The binder covers a stretch of a DUF86 domain-containing protein, from unclassified Deltaproteobacteria, where a loop bearing two prolines runs alongside helices that present nonpolar side chains fringed by lysines and glutamates.

The target sequence is: MNKQPEKYFEHMLLAIEEIESYVDGYSHQQFIRDSKTISAVIRQLEIVGEAAGRIPKNIVSDSPVPWEKIIGMRHKLIHDYFGVDVEVVWKTITEGLEPLKKYLRQKLS

The starting minibinder, 72 residues long, is: MLSREEKIKKAFEFNKLASFWPGYDPKSEDPEEYKSGYEQLAEILGISVEEAKEIFKEGRKMFIEYEKEKNQ

Predicted structure:
């Protein structure tokens, strides 16, 4: 059994679950006005990207999502200007995480 | 065995899923912006990287047209 990939898949799942917990019941308007929650979400997305970067590419070659986008997102969230593009964050957490979560669960089962 | 049309549909879905993540730029003409994407698509489809490049371009074009129709 390969211990390293399962650990990182689990780290990614836990971070996704934290994000879901933070924004449970939020509307778009509630989210974009809540800078504390936005900061917490960004931190969890960084954990997802860091863990994704630790997984050998041959193990995730069957991923339906482009894995390099997951690894590289940290640089796109922070480096684009002095602030954060909250609309991109909102799209990632409301549309991007579910396909990734399904894939991670498949890999751990 | 997938037809070319079925491969292009998978490339469309791949581009759609990529668009949910930061850094996706559908207007970029820089091949390096898409290299990891079409290399991964080659693995998914079991085809050469050269074929995957062409299939990826077709799928991206389809996705761009899809986005235009949604945003009317």
């Amino acid at each position: 059994m390969n211990k390293q990939p399962e650990k990182y898949f689990e780290h990614m799942l836990l971070a996704i679950e934290e994000i879901e917990s933070y924004v449970d019941g939020y509307s778009h308007q509630q989210f974009i006005r809540d800078s504390k929650t936005i900061s917490a979400v960004i931190r969890q997305l960084e954990i997802v990207g860091e863990a994704a970067g630790r997984i050998p590419k041959n193990i995730v070659s069957d991923s339906p999502v482009p894995w390099e986008k997951i690894i590289g997102m940290r640089h796109k969230l922070i480096h684009d200007y002095f602030g954060v593009d909250v609309e991109v964050v909102w799209k990632t957490i409301t549309e991007g995480l579910e396909p990734l979560k399904k894939y991670l669960r498949q890999k751990l089962s | 065995m997938l037809s070319r049309e079925e491969k292009i549909k998978k490339a469309f879905e791949f581009n759609k899923l990529a668009s949910f993540w930061p850094g996706y730029d559908p207007k970029s003409e820089d091949p390096e912006e898409y290299k990891s994407g079409y290399e991964q698509l080659a693995e998914i489809l079991g085809i050469s990287v050269e074929e995957a490049k062409e299939i990826f371009k077709e799928g991206r074009k389809m996705f761009i047209e899809y986005e235009k129709e949604k945003n009317q």

Every structure and binding outcome here comes from prediction, and none has been measured.

At the start, the binder's first helix lays Phe14, Leu17 and Ala18 over the target's prolines and Phe20 against its Lys91, Glu95 and Gly96. The following loop sets Trp21 and Pro22 against the target's helices, while Gln40, in the second helix, hydrogen-bonds to the target's backbone. Each trial modifies the template, meaning the best design so far.

Trial 1, F20H/W21Y, ranks far worse than the starting design. Binder Trp21 had been lying against the target's Ile70, Met73, Thr92, Gly96 and Leu100, and the variant cannot be placed reliably. Smaller, more polar rings probably suit this surface poorly, though either replacement could be responsible.

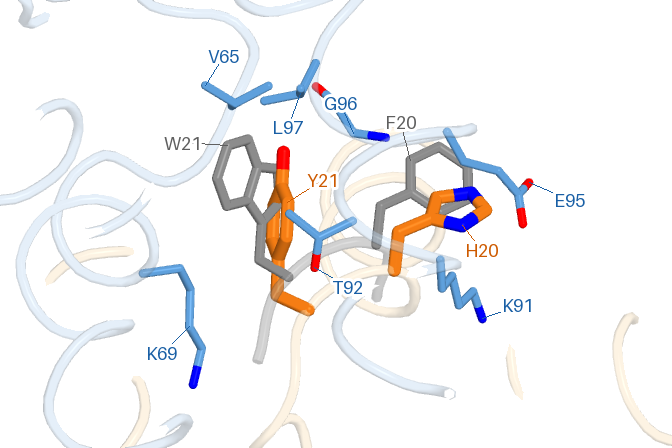
F20H/W21Y near target Val65, Thr92, Glu95 and Gly96, with old side chains gray, new ones orange and target residues blue. Dashes in these pictures mark polar contacts in a single prediction; the text follows the consensus of the predictions, so the two can differ.

In trial 2, S19A/Q40K, predicted affinity decreases sharply, and no dependable pose emerges. Binder Ser19 only grazed target Lys91, but Gln40 bonded to the backbone of target Ser63, Val65 and Trp67. An amide both donates and accepts hydrogen bonds whereas lysine only donates, making Q40K the likelier cause.

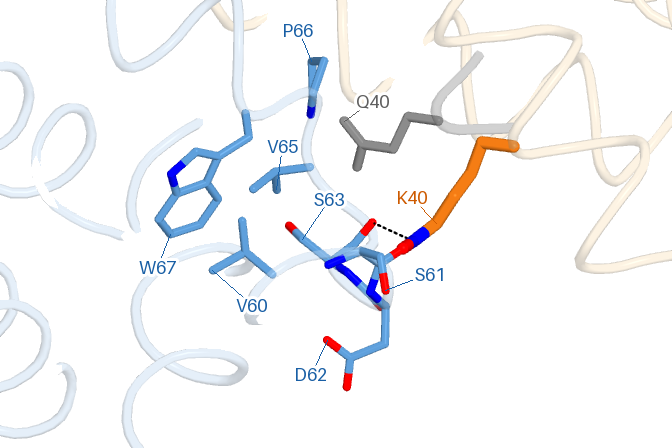
Q40K beside target Ser63, Val65 and Trp67.

Trial 3 brings A18L/S36Q, and the modelled interaction gets weaker. Leu18 keeps target Pro66 and reaches Lys69, and Gln36 rests on target Glu68 as serine did. However, binder Phe14 and Leu17 lose target Pro64, and Glu43 loses target Ser61. The extra bulk may nudge the binder off the target's loop.

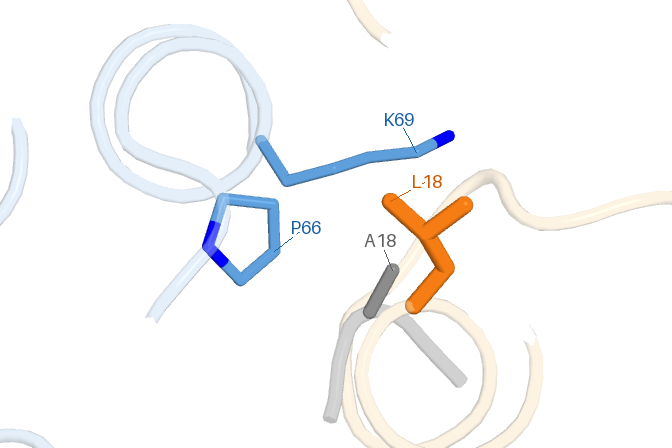
A18L with target Pro66 and Lys69.

With F14I/Q40W, trial 4 is predicted to bind much worse. Phe14 had covered target Pro64 and Pro66, and an indole is unlikely to reproduce the backbone bonds of Gln40. The variant's placement is too uncertain to show what either new side chain does.

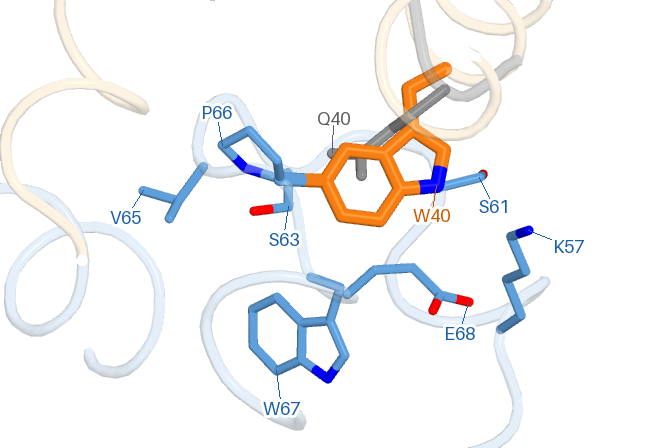
Q40W near target Ser63, Val65, Trp67 and Glu68.

Trial 5, L17I/Y24T, ranks far worse. Ile17 retains target Pro64 but trades Pro99 for Val65, while Thr24 hydrogen-bonds to target Lys69, which the tyrosine only brushed. Losing Pro99 may matter, but these modest shifts do not fully explain so large a drop.

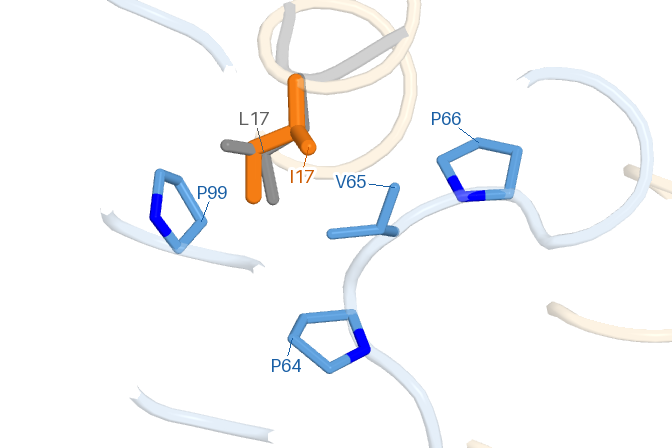
L17I among target Pro64, Val65, Pro66 and Pro99.

For F20Y/P22N in trial 6, the modelled interaction gets much weaker. Binder Pro22 had nestled against target Met73, Leu77, Val88 and Thr92, and no trustworthy complex is found for the variant. Asparagine plausibly sacrifices both nonpolar contact and loop rigidity, although the new hydroxyl at position 20 may contribute.

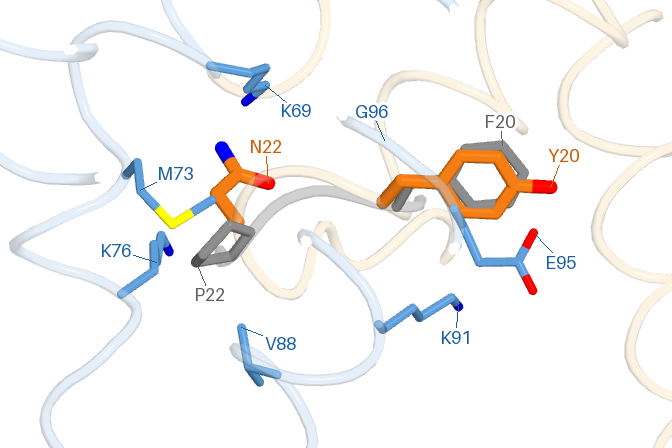
F20Y/P22N facing target Met73, Val88, Lys91 and Glu95.

Trial 7 combines F14E/F20H and is predicted to bind far worse, with no well-defined binding mode. Two phenyl rings, one on the target's loop prolines and one by its Gly96, give way to polar groups that are presumably costlier to bury.

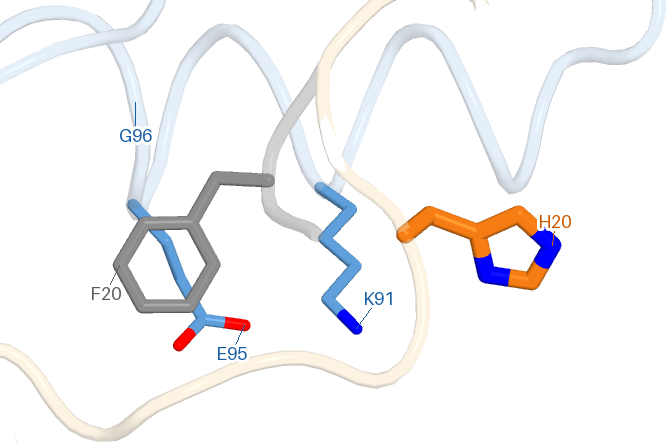
F20H beside target Lys91, Glu95 and Gly96.

In trial 8, L17M/G37E, predicted affinity increases. Binder Gly37 had no consistent partner, whereas Glu37 leans on target Pro66 and forms a salt bridge with Lys69. Met17 keeps target Pro99 and releases Pro64. Binder Tyr24 also settles against that lysine, as Gly23 loses its backbone bond to it. The charge pair is an attractive explanation, but the replacements are not tested separately. Both enter the template.

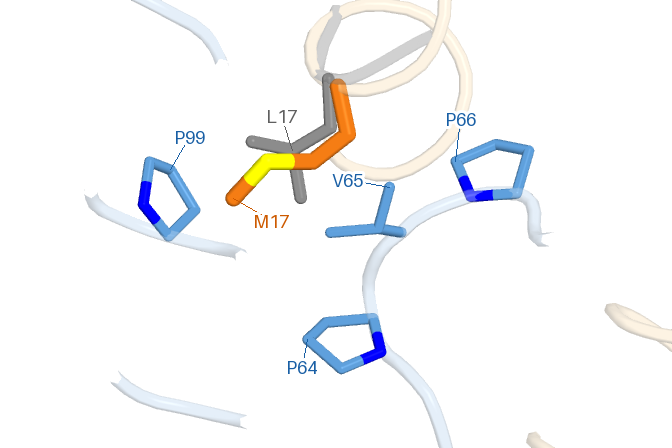
L17M among target Pro64, Val65, Pro66 and Pro99.

Trial 9, F20Q/W21Q, ranks far below the new template and cannot be positioned with confidence. Flexible amides seem poor substitutes for the aromatic rings, particularly where Trp21 met the target's hydrophobic Val65, Ile70, Met73 and Leu100.

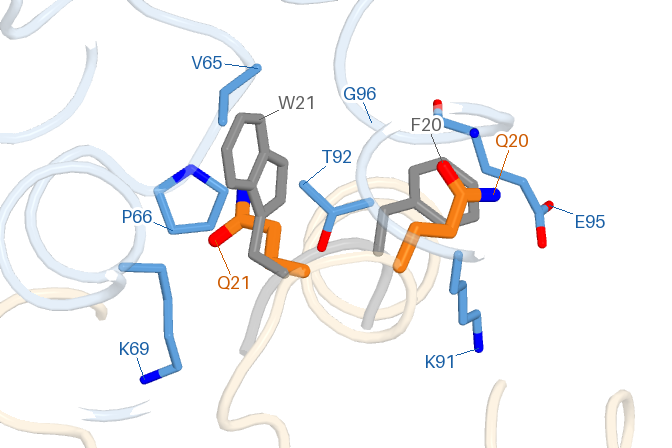
F20Q/W21Q near target Val65, Thr92, Glu95 and Gly96.

With F20H/E37S in trial 10, predicted affinity decreases steeply. His20 preserves the phenylalanine's contacts and even adds a hydrogen bond to the backbone of target Glu95. Ser37, though, loses the salt bridge to target Lys69 and scarcely reaches Pro66. That fits a role for the acid, but histidine may carry its own cost.

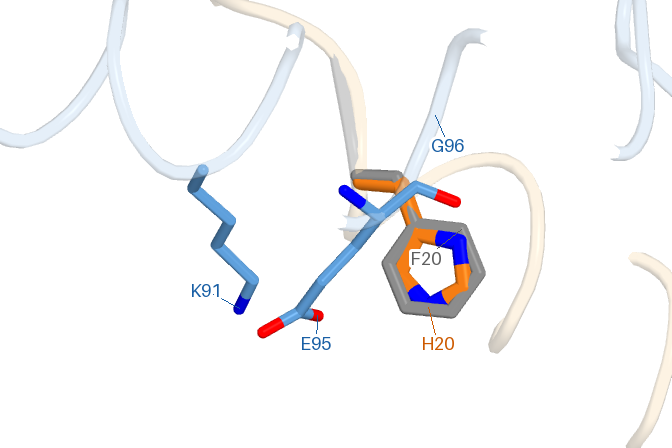
F20H against target Lys91, Glu95 and Gly96.

Trial 11 introduces W21F/Q40K, and the modelled interaction gets far weaker. Phe21 still touches target Ile70 but no longer reaches Met73 or Leu100. Lys40 bonds to the backbone of target Ser61 instead of Ser63, Val65 and Trp67. Either loss could account for the result.

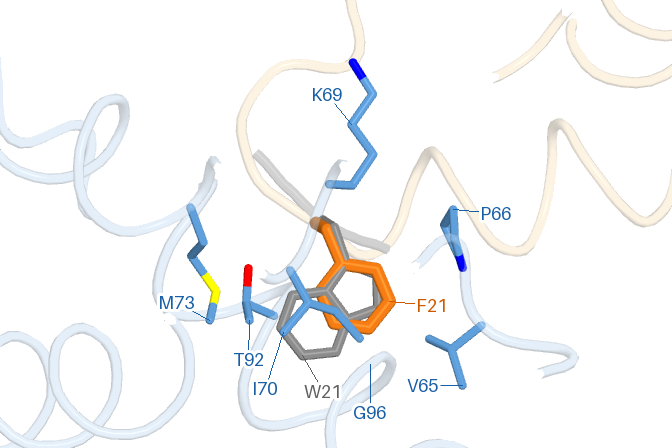
W21F surrounded by target Val65, Ile70, Met73 and Thr92.

Trial 12, S19E/I44L, is predicted to bind much worse. Position 19 exchanges a backbone hydrogen bond to target Lys91 for a salt bridge, and Leu44 meets target Asp62, where isoleucine merely skimmed Ser61 and Ser63. Leucine beside a carboxylate may be unfavorable, but the contacts offer no clear explanation.

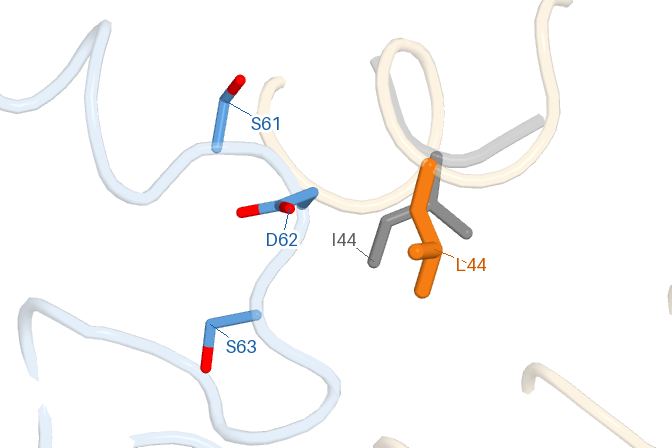
I44L next to target Ser61, Asp62 and Ser63.

In trial 13, E37D/E43K leaves predicted affinity about the same, and the template stands. Asp37 gives up target Pro66 but keeps the salt bridge to Lys69, suggesting that charge matters more than length here. Lys43 lies against target Ser61 as glutamate did, despite the reversed charge.

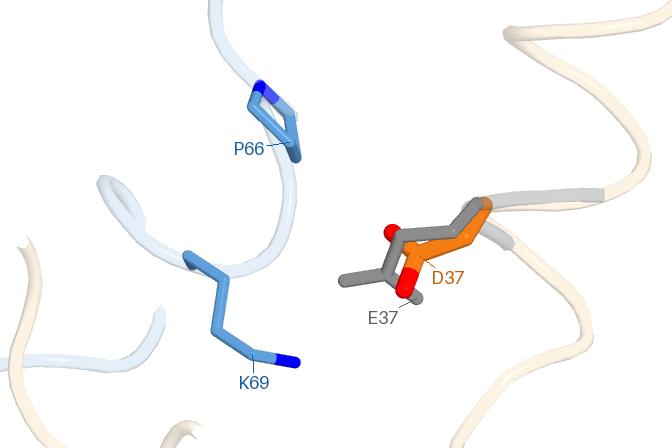
E37D with target Pro66 and Lys69.

Trial 14 makes M20 of Phe20 and Gly36 of Ser36, F20M/S36G, and the modelled interaction gets stronger. Met20 retains the backbone bond to target Thr92 and the contacts with Glu95 and Gly96. Gly36 largely withdraws from target Glu68, and binder Glu37 now lies against target Lys69 while Tyr24 eases away. A flexible methionine or the missing serine side chain might allow a closer fit. Both replacements are carried forward.

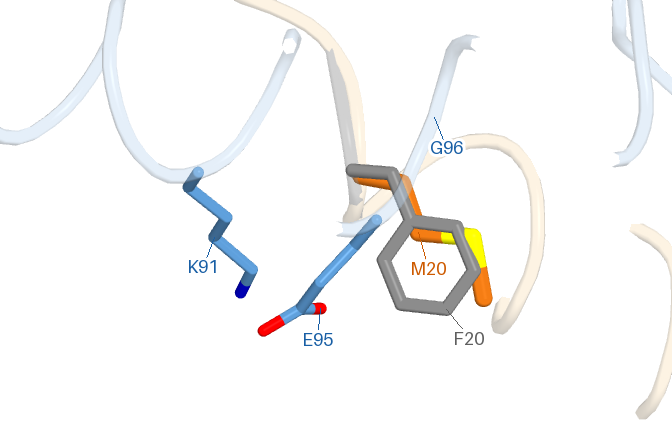
F20M against target Lys91, Glu95 and Gly96.

Trial 15, E33M/Y34H, ranks worse than this template. Binder Tyr34 had rested on target Lys69, but His34 makes no lasting contact, although Tyr24 returns to the lysine. Position 33 hardly touches it either way. Losing the aromatic contact or a nearby negative charge could explain the decline.

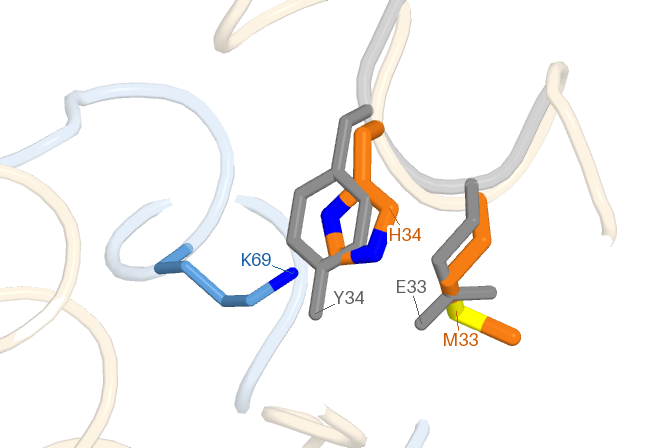
E33M/Y34H around target Lys69.

For M20Y/Y24G in trial 16, predicted affinity decreases greatly. Tyr20 keeps the methionine's contacts and adds target Lys91, and position 24 remains peripheral, yet binder Pro22 loses target Lys76 and Leu77. The larger ring may shift the binder's loop, or glycine may loosen it.

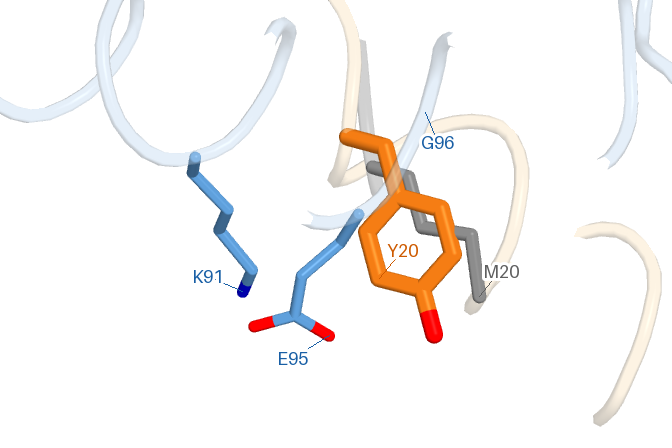
M20Y beside target Lys91, Glu95 and Gly96.

The best design comes from trial 14, carries L17M/F20M/S36G/G37E and ranks far better than the start, with a confidently predicted interface.

Its sequence is: MLSREEKIKKAFEFNKMASMWPGYDPKSEDPEEYKGEYEQLAEILGISVEEAKEIFKEGRKMFIEYEKEKNQ

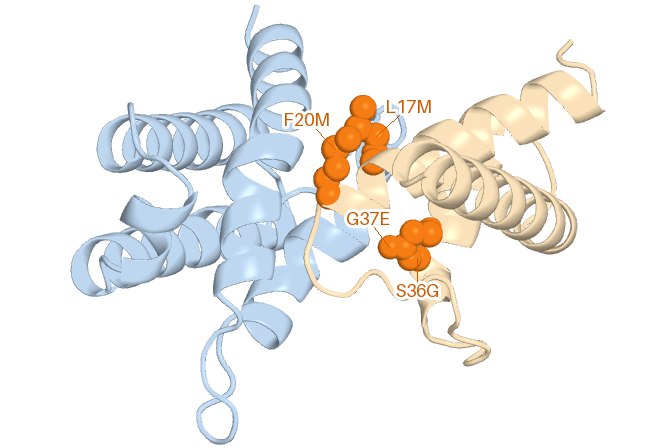
The whole final complex, with the target pale blue, the binder pale orange and side chains that differ from the start as orange spheres.

The predictions favor a binder that puts Trp21 and Pro22 on the target's nonpolar patch around Ile70, Met73, Leu77 and Leu100, and the Gln40 amide against the backbone of target Ser63, Val65 and Trp67. They also favor an acid at binder position 37, glutamate or aspartate, paired with target Lys69 and flanked by the binder's Tyr34. Along the first helix, the preferred side chains are nonpolar: Phe14 and a small Ala18 on target Pro66, Met17 on target Pro99, and methionine or phenylalanine at position 20 over target Glu95 and Gly96. Binder position 36 does well when small, and position 43 appears to accept either charge.

Because replacements come in pairs, individual blame remains an inference. Still, the predictions argue against shrinking binder Trp21, replacing Pro22 or Gln40, putting polar side chains at positions 14 or 20, or trimming Tyr24, however light its contact with the target looks.